How does an antibody grip a surface where greasy side chains lie among charges and exposed backbone? This site on a PRC-barrel domain-containing protein from a Thermoplasmata archaeon poses that problem: covering its hydrophobic groups also takes water from polar neighbours, which then need new partners.

Target sequence: MPAFKMEDLRNKPVFDNNGVHVGEIILTQQDKKTKLVRIAQLQIDPNLKIKYPNINRSVISLDLNIVSVDPTTKKVSLVKTVEELSSFWK

Starting antibody Fv: VH: QVQLQQSGPELVKPGVSVKISCKASGYTFTDYEIYWVKQRPGQGLEWIGWIIPDNGKTKYNEKFKGKATLTADTSSSTASMQLSSLTSEDSAVYFCARQLDEDDTYWGQGTSVTVSS VL: DIVLTQSPASLAVSLGQRATISCRASESVSFLTLIGLNWYQQKPGQPPKLLIYRGSKLASGIPARFSGSGSRTDFTLTINPVEADDVATYYCQQFFSVPYTFGSGTKLEIK

Modelled complex:
Amino acid sequence: MPAFKMEDLRNKPVFDNNGVHVGEIILTQQDKKTKLVRIAQLQIDPNLKIKYPNINRSVISLDLNIVSVDPTTKKVSLVKTVEELSSFWK
Amino acid sequence: QVQLQQSGPELVKPGVSVKISCKASGYTFTDYEIYWVKQRPGQGLEWIGWIIPDNGKTKYNEKFKGKATLTADTSSSTASMQLSSLTSEDSAVYFCARQLDEDDTYWGQGTSVTVSS
Amino acid sequence: DIVLTQSPASLAVSLGQRATISCRASESVSFLTLIGLNWYQQKPGQPPKLLIYRGSKLASGIPARFSGSGSRTDFTLTINPVEADDVATYYCQQFFSVPYTFGSGTKLEIK
């Protein structure tokens, strides 16, 4: 399981693998011992639904295995494109 | 030991408001959000919303927007829910909880609200 | 809203036997490896108690005779063997998508 701290993800904008803005992380929960994030929920950008009308959900839980954080810029990205992910957000 | 202590039962008339408190102890209050859940007899459980005490940010179930208002006071480690314009449909037990989806969930004991004329 | 439909609504099981409770979601509550489906036990006058989280993970202090399985839209809680202390109402609950929702409940009794 990837290791993120709250400050890595909390309130961050999220981009797909092509740099497309996907949304914002609105909820993070951490393990009380390790202080590592266990749950992050994404508020999906409403504009994404215009291009991908299959997307019906507004807030969903992220699989942290597809999340990366750039160590220099702190940019939060998904290792997949919206096209690859849109059927999971139906 | 983590504990969420809720305020006592409320017997109220229709049309008034009530405020239910949920005092947290045994952990760092600002590290976890507080969830509120309604349970009516025979109706099961309904999520009302959550609040993040660290910054006051909230998320509501649309069914409860305008009915419930969530607040948190970090100085007293207390989360509160105000229910406005009460009707008989608001008669229920209301729970606060720390987390809903982890093995270290903690629930308050519940607060009974009875709305009667 | 994701509707969680439980079956059966009530169940009577002999001590030592297996109880199986189903939960069907109107939309997927899974995303890749993530499963946002939990199971709660509730006894009268008590708050709900978490049994299973993320589809199949056993919560701390819960006996191994409780187990969960399933993905996407179809989930099962299994109690094997059933003991007298298991008389309660069981709820599935999704924490995958807002609004979070609970199943209709299944009441377990000993016959």
């Amino acid at each position: 399981m990837p290791a993120f701290k709250m400050e890595d993800l909390r309130n961050k904008p999220v981009f797909d693998n092509n740099g497309v803005h996907v949304g914002e992380i609105i909820l993070t929960q951490q393990d009380k011992k390790t202080k590592l994030v266990r749950i992050a929920q994404l508020q999906i950008d409403p504009n994404l639904k215009i291009k991908y009308p299959n997307i019906n959900r507004s807030v969903i839980s992220l699989d942290l295995n597809i999340v990366s954080v750039d160590p220099t810029t702190k940019k939060v990205s998904l290792v997949k494109t919206v096209e690859e992910l849109s059927s999971f957000w139906k | 030991q983590v504990q969420l202590q809720q305020s006592g039962p409320e017997l109220v008339k229709p049309g008034v408001s009530v405020k239910i408190s949920c005092k947290a102890s045994g952990y760092t209050f600002t590290d976890y959000e507080i969830y509120w859940v309604k349970q009516r007899p025979g109706q099961g459980l309904e999520w009302i919303g959550w609040i993040i005490p660290d910054n006051g940010k909230t998320k509501y179930n649309e069914k409860f927007k305008g009915k419930a208002t969530l607040t948190a006071d970090t100085s007293s480690s207390t989360a509160s829910m105000q229910l406005s314009s009460l009707t008989s449909e608001d008669s229920a037990v209301y729970f606060c909880a720390r987390q809903l989806d982890e093995d270290d969930t903690y629930w308050g004991q519940g607060t009974s609200v009875t709305v009667s004329s | 809203d994701i509707v969680l439909t439980q079956s059966p609504a009530s169940l009577a099981v002999s001590l030592g036997q297996r109880a199986t409770i189903s939960c069907r979601a109107s939309e997927s509550v899974s995303f890749l490896t993530l499963i946002g489906l939990n199971w709660y036990q509730q006894k009268p006058g008590q708050p709900p108690k978490l049994l299973i989280y993320r589809g199949s993970k056993l919560a701390s202090g819960i006996p191994a005779r409780f187990s969960g399985s399933g993905s996407r839209t179809d989930f099962t809680l299994t109690i094997n063997p059933v003991e007298a202390d298991d008389v309660a109402t069981y709820y599935c609950q999704q924490f995958f998508s807002v609004p979070y929702t609970f199943g209709s409940g299944t009441k377990l009794e000993i016959k």

All structures and binding outcomes here are computed from models of the complex, with nothing measured. Binder residues are marked HC (heavy chain) or LC (light chain), and unmarked residues are the target's. Numbering is sequential along each chain. Each trial modifies the best design so far, called the reference.

## Trial 1: HC T30D

HC Thr30, in CDR-H1, has no lasting target contact. What does HC T30D do? Predicted affinity holds steady. The aspartate finds no partner either, although HC Glu102 loses its salt bridge to Arg38. As with every tie, the reference stays.

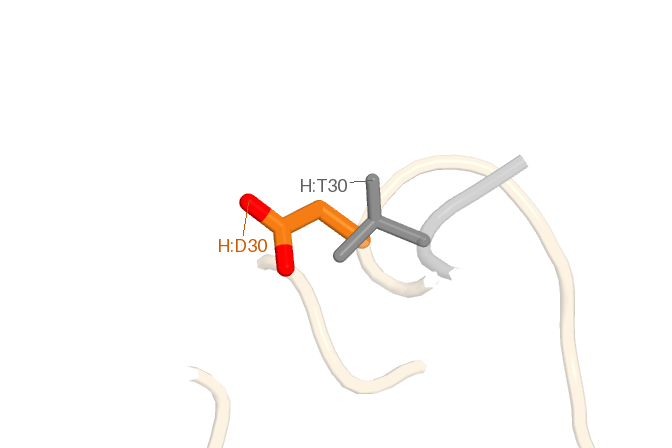
HC T30D, with the old side chain gray and the new one orange; target residues, blue in other close-ups, are too distant to draw. These views use one predicted model apiece and draw its polar contacts as dashes; only those that persist from model to model count as bonds in the text.

## Trial 2: LC T33A

In CDR-L1, LC Thr33 hydrogen-bonds to Asp63 and Asn65. Does removing its hydroxyl with LC T33A matter? Predicted affinity barely moves. Alanine keeps the backbone bond to Asp63, suggesting that the side-chain bonds add little.

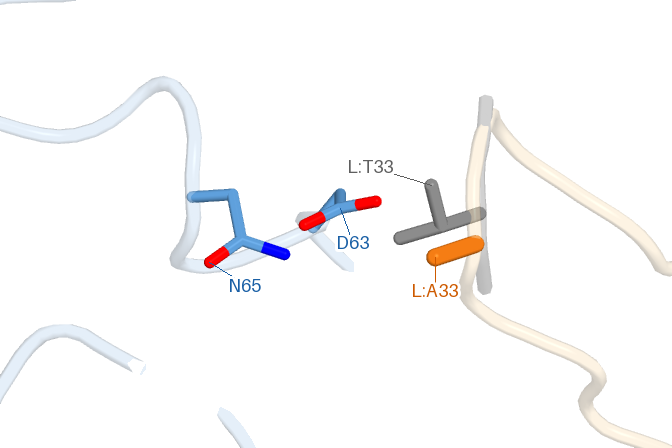
LC T33A beside target Asp63 and Asn65.

## Trial 3: LC L32F

Neighbouring LC Leu32 rests against Asp63, Ile66 and Phe88. How does the larger LC L32F fare? There is little change in predicted affinity. The ring also reaches Lys80 and Leu85, but more contact brings no evident benefit.

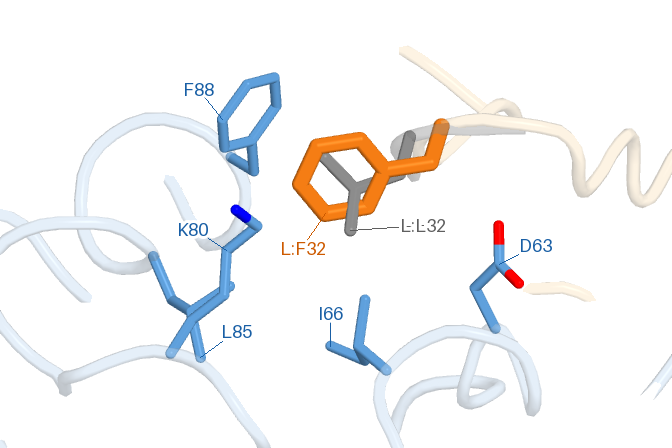
LC L32F with target Asp63, Ile66, Lys80, Leu85 and Phe88.

## Trial 4: LC F31T

LC Phe31, also in CDR-L1, nestles among Ile60, Leu62, Ile66, Leu85, Phe88 and Trp89. What follows from LC F31T? Predicted affinity falls. Threonine hydrogen-bonds to Asp63 but gives up the hydrophobic cluster, probably a poor trade because water already satisfies an exposed aspartate.

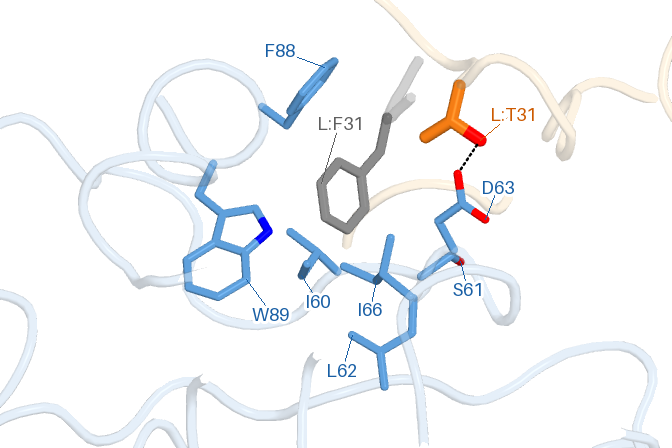
LC F31T amid target Ile60, Leu62, Asp63, Ile66, Phe88 and Trp89.

## Trial 5: LC S97D

In CDR-L3, LC Ser97 hydrogen-bonds to the backbone of Val59. What if LC S97D puts a charge there? Predicted affinity falls sharply, and no reliable complex emerges. Perhaps aspartate, which cannot donate a side-chain hydrogen bond, is costly to bury against backbone.

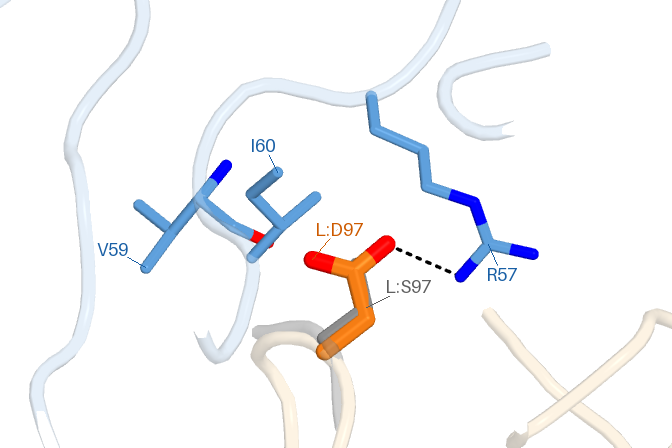
LC S97D near target Arg57, Val59 and Ile60.

## Trial 6: HC D103W

HC Asp103, in CDR-H3, only grazes Arg38. What comes of the bulky substitution HC D103W? A steep fall in predicted affinity follows, with the binding geometry uncertain. The sparse original contact does not explain this, though tryptophan might crowd or reshape the loop.

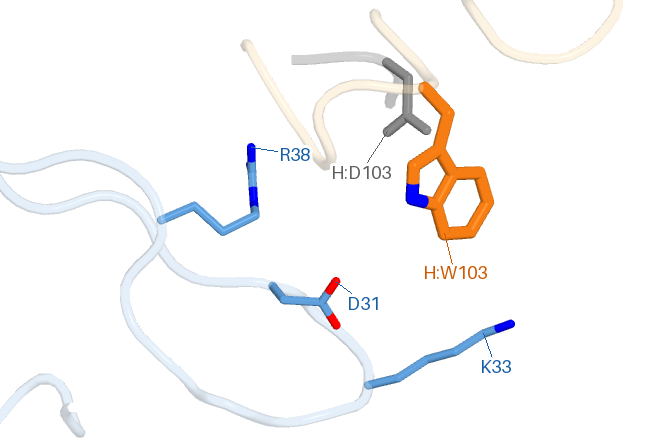
HC D103W with target Asp31, Lys33 and Arg38.

## Trial 7: HC E33M/E102D, LC Y53D

HC Glu33 in CDR-H1 touches Leu27 and hydrogen-bonds to Gln29, HC Glu102 in CDR-H3 pairs with Arg38, and framework LC Tyr53 has no regular partner. How do HC E33M/E102D and LC Y53D act together? Predicted affinity falls a long way, and the antibody cannot be placed reliably. Disrupted polar contacts could be responsible, but no substitution can be singled out.

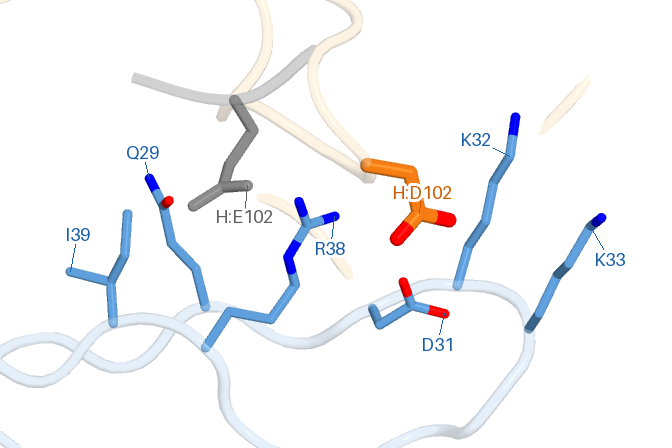
HC E102D, overlaid on the reference pose, near target Gln29, Asp31, Lys32 and Arg38.

## Trial 8: LC Y100F

LC Tyr100, in CDR-L3, lies against Gln41 and hydrogen-bonds to it. Does removing its hydroxyl with LC Y100F matter? Predicted affinity falls. The ring still touches Gln41, but the hydrogen bond disappears, as does one from the LC Phe95 backbone. The hydroxyl probably helps orient this glutamine.

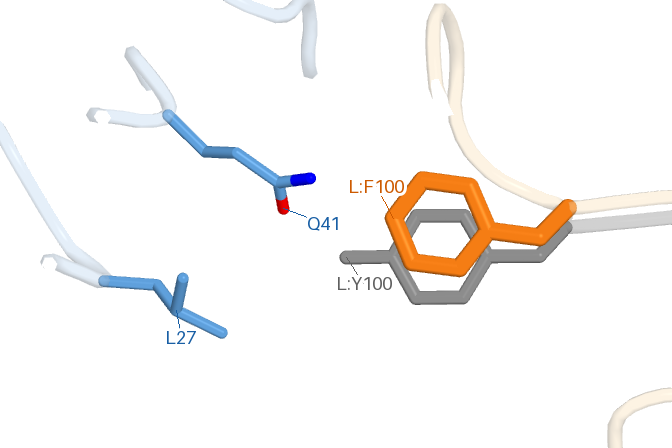
LC Y100F beside target Leu27 and Gln41.

## Trial 9: HC Y32R

In CDR-H1, HC Tyr32 brushes Gln30 and Lys32. Where does HC Y32R lead? To a fall in predicted affinity. Arginine contacts Gln30 and bonds to its backbone, while HC Asp101 engages Lys32 but approaches Asp31. Repulsion between those aspartates may outweigh the gains.

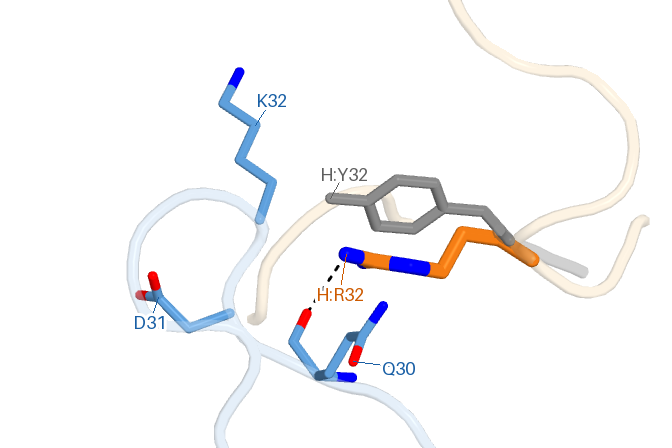
HC Y32R with target Gln30, Asp31 and Lys32.

## Trial 10: LC F31L

LC Phe31 covers the hydrophobic cluster around Phe88. What happens with LC F31L? Predicted affinity stays about level. Leucine touches Asp63, Leu85 and Phe88. Set beside threonine, it suggests that the position needs hydrophobic bulk but can do without a ring.

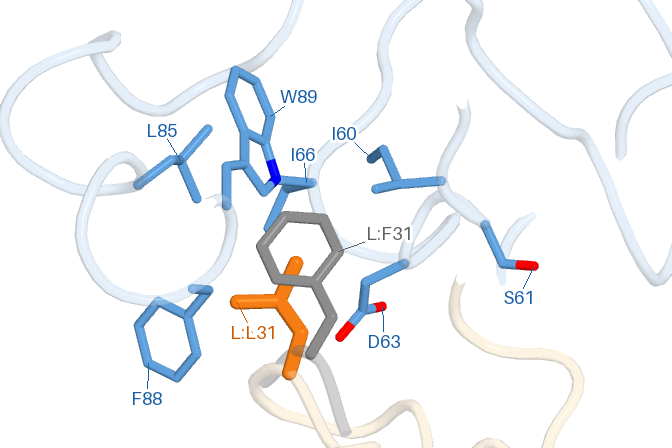
LC F31L among target Ile60, Asp63, Ile66, Leu85, Phe88 and Trp89.

## Trial 11: HC E33A/K57R, LC F96Y

HC Glu33 meets Leu27 and Gln29, HC Lys57 in CDR-H2 touches Ile26, and LC Phe96 in CDR-L3 contacts Arg57 and pairs backbones with Ser61. What do HC E33A/K57R and LC F96Y produce? Predicted affinity falls heavily, leaving no trustworthy pose. As in trial 7, HC Glu33 is replaced, making it a suspect without isolating it.

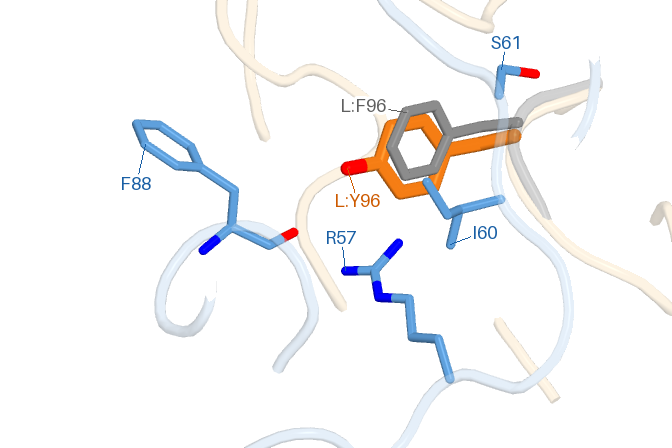
LC F96Y, overlaid on the reference pose, near target Arg57, Ile60, Ser61 and Phe88.

## Trial 12: LC F96Y

What does LC F96Y do alone, adding a hydroxyl to the ring beside Arg57 and Ser61? Predicted affinity rises, and this design becomes the reference. Tyrosine keeps the backbone pairing with Ser61, lies against Ile60 and hydrogen-bonds to the backbone of Phe88, a likely source of the gain. The fall in trial 11 therefore seems to involve its HC substitutions.

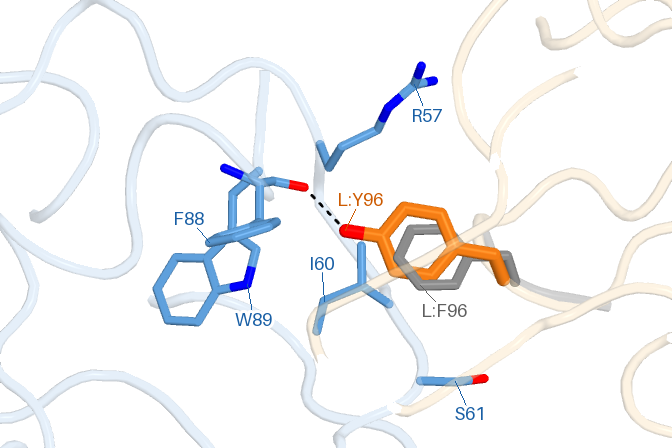
LC F96Y with target Arg57, Ile60, Ser61, Phe88 and Trp89.

## Trial 13: LC V98N

LC Val98, in CDR-L3, touches Val59 and pairs with its backbone. How is the polar LC V98N received? Predicted affinity is essentially unchanged. Asparagine keeps both contacts and adds a hydrogen bond to Gln41, which may only repay the cost of shedding water.

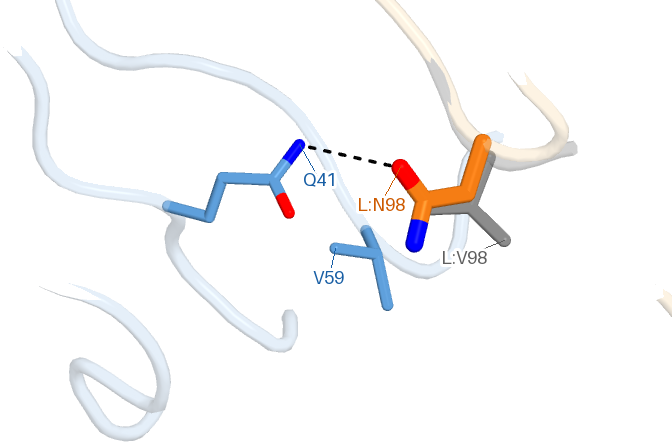
LC V98N beside target Gln41 and Val59.

## Trial 14: LC S97D

LC Ser97 now rests against Arg57 without its bond to Val59. How does LC S97D fare in this setting? Again predicted affinity falls steeply, with no dependable pose. Since that bond is already absent, the trouble is probably aspartate itself, despite the nearby arginine.

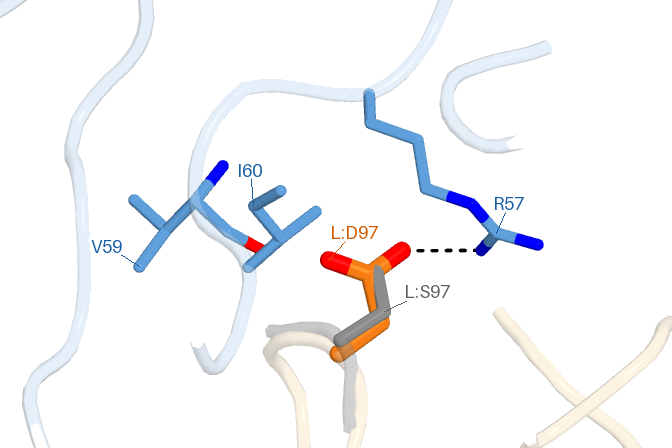
LC S97D with target Arg57, Val59 and Ile60.

## Trial 15: HC I52L/D101H, LC L34Q

HC Ile52 in CDR-H2 touches Leu27, HC Asp101 in CDR-H3 now lacks a stable partner, and LC Leu34 in CDR-L1 lies against Ser61 and Asp63. What follows from HC I52L/D101H with LC L34Q? The fall in predicted affinity is large. No convincing complex remains to show which substitution is responsible.

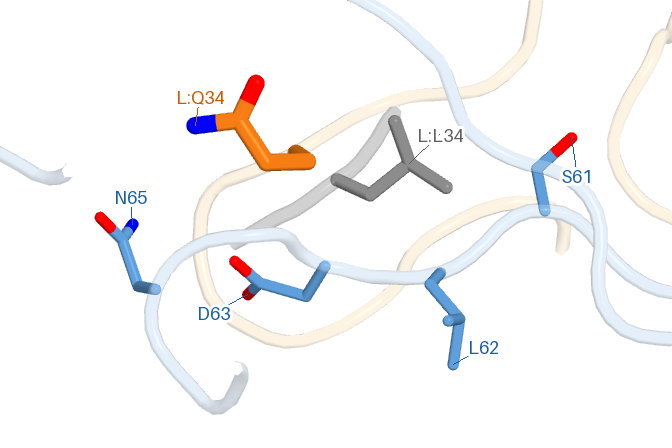
LC L34Q, overlaid on the reference pose, near target Ser61, Leu62, Asp63 and Asn65.

## Trial 16: HC I52M/K59M, LC S97Y

In CDR-H2, HC Ile52 touches Leu27 and HC Lys59 hydrogen-bonds to Gln43, while LC Ser97 in CDR-L3 meets Arg57. What about HC I52M/K59M with LC S97Y? Predicted affinity falls. The methionines touch Leu27 and Val59 respectively, and the tyrosine contacts Arg57 and Ile60 and bonds to the Phe88 backbone. These contacts may not offset losing the Gln43 bond and the hold of LC Phe31 on Ile60 and Leu62.

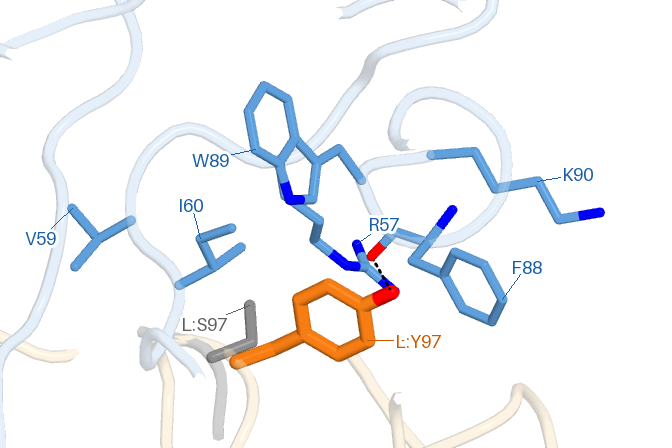
LC S97Y among target Arg57, Val59, Ile60 and Phe88.

## Trial 17: HC L100G

HC Leu100, in CDR-H3, makes no sustained target contact. What happens when HC L100G removes its side chain? Predicted affinity rises, and the substitution joins LC F96Y in the reference. Glycine pairs backbones with Gln30, while HC Asp101 engages Gln30 and Lys32. A few contacts go, including the salt bridge from HC Asp54 to Arg10. Glycine's flexibility probably lets the loop settle against the target strand.

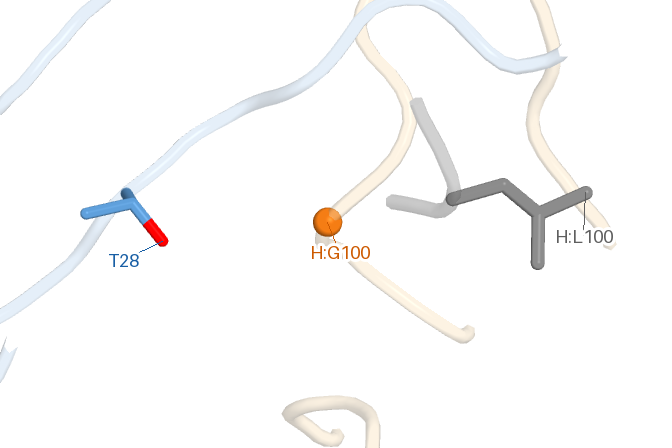
HC L100G near target Thr28, with the earlier binder overlaid on the variant's pose.

## Trial 18: HC K57R/Q99E, LC F31M

HC Lys57 now forms a salt bridge with Glu24, HC Gln99 in CDR-H3 skims Gln29, and LC Phe31 contacts Leu62, Ile66, Leu85 and Phe88. What do HC K57R/Q99E and LC F31M bring? A rise in predicted affinity carries all three into the reference. Arginine keeps the salt bridge, hydrogen-bonds to Asn11 and touches Ile26. Glutamate still hardly reaches Gln29, and methionine meets Leu62, Asp63 and Phe88. Arginine's wider bonding may help, but the individual contributions are unresolved.

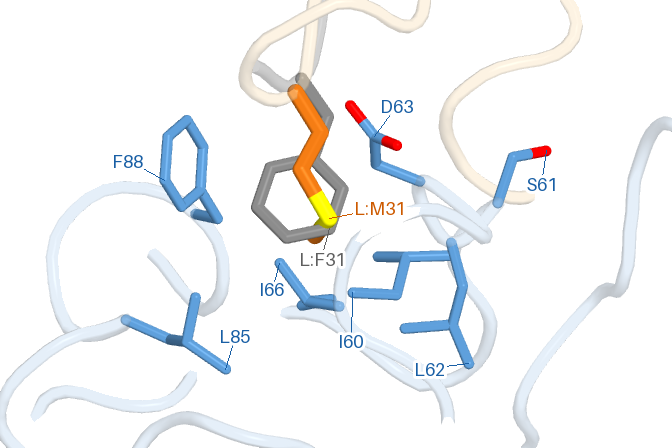
LC F31M amid target Leu62, Asp63, Ile66, Leu85 and Phe88.

## The design and its target

The best design combines HC K57R/Q99E/L100G with LC F31M/F96Y. Its predicted affinity is far above the starting antibody's, and its interface is modelled with confidence.

Its sequence: VH: QVQLQQSGPELVKPGVSVKISCKASGYTFTDYEIYWVKQRPGQGLEWIGWIIPDNGRTKYNEKFKGKATLTADTSSSTASMQLSSLTSEDSAVYFCAREGDEDDTYWGQGTSVTVSS VL: DIVLTQSPASLAVSLGQRATISCRASESVSMLTLIGLNWYQQKPGQPPKLLIYRGSKLASGIPARFSGSGSRTDFTLTINPVEADDVATYYCQQFYSVPYTFGSGTKLEIK

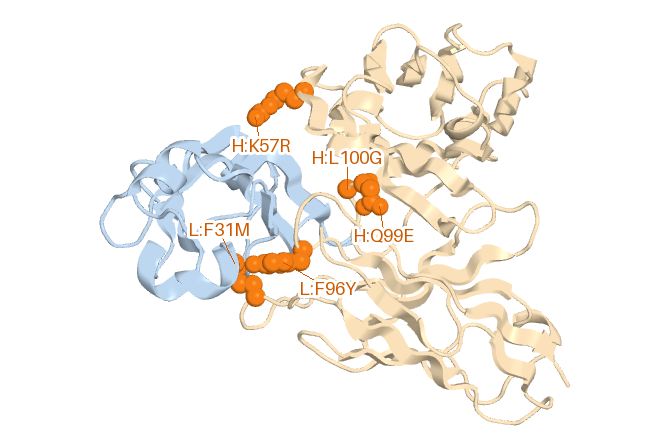
The whole final complex, with the target pale blue, the binder pale orange and side chains that differ from the start as orange spheres.

The predictions favor a binder that pairs with the target's backbone: LC Tyr96 with Ser61, LC Val98 with Val59, and a flexible HC Gly100 with Gln30. They favor tyrosine hydroxyls at LC 96 and LC 100, reaching the Phe88 backbone and Gln41, and a sizeable hydrophobic side chain at LC 31 beside Phe88. In the final model, HC Trp50 and HC Ile52 cover Leu27, HC Arg57 pairs with Glu24, and HC Glu33 pairs with Arg10. That glutamate seems worth keeping, though it is only ever replaced in combinations.

The predictions disfavor aspartate at LC 97, tryptophan at HC 103, arginine at HC 32 and a small polar residue at LC 31. Extra contacts alone do not ensure a predicted gain: the single substitutions that help both give the target's backbone a new hydrogen-bonding partner.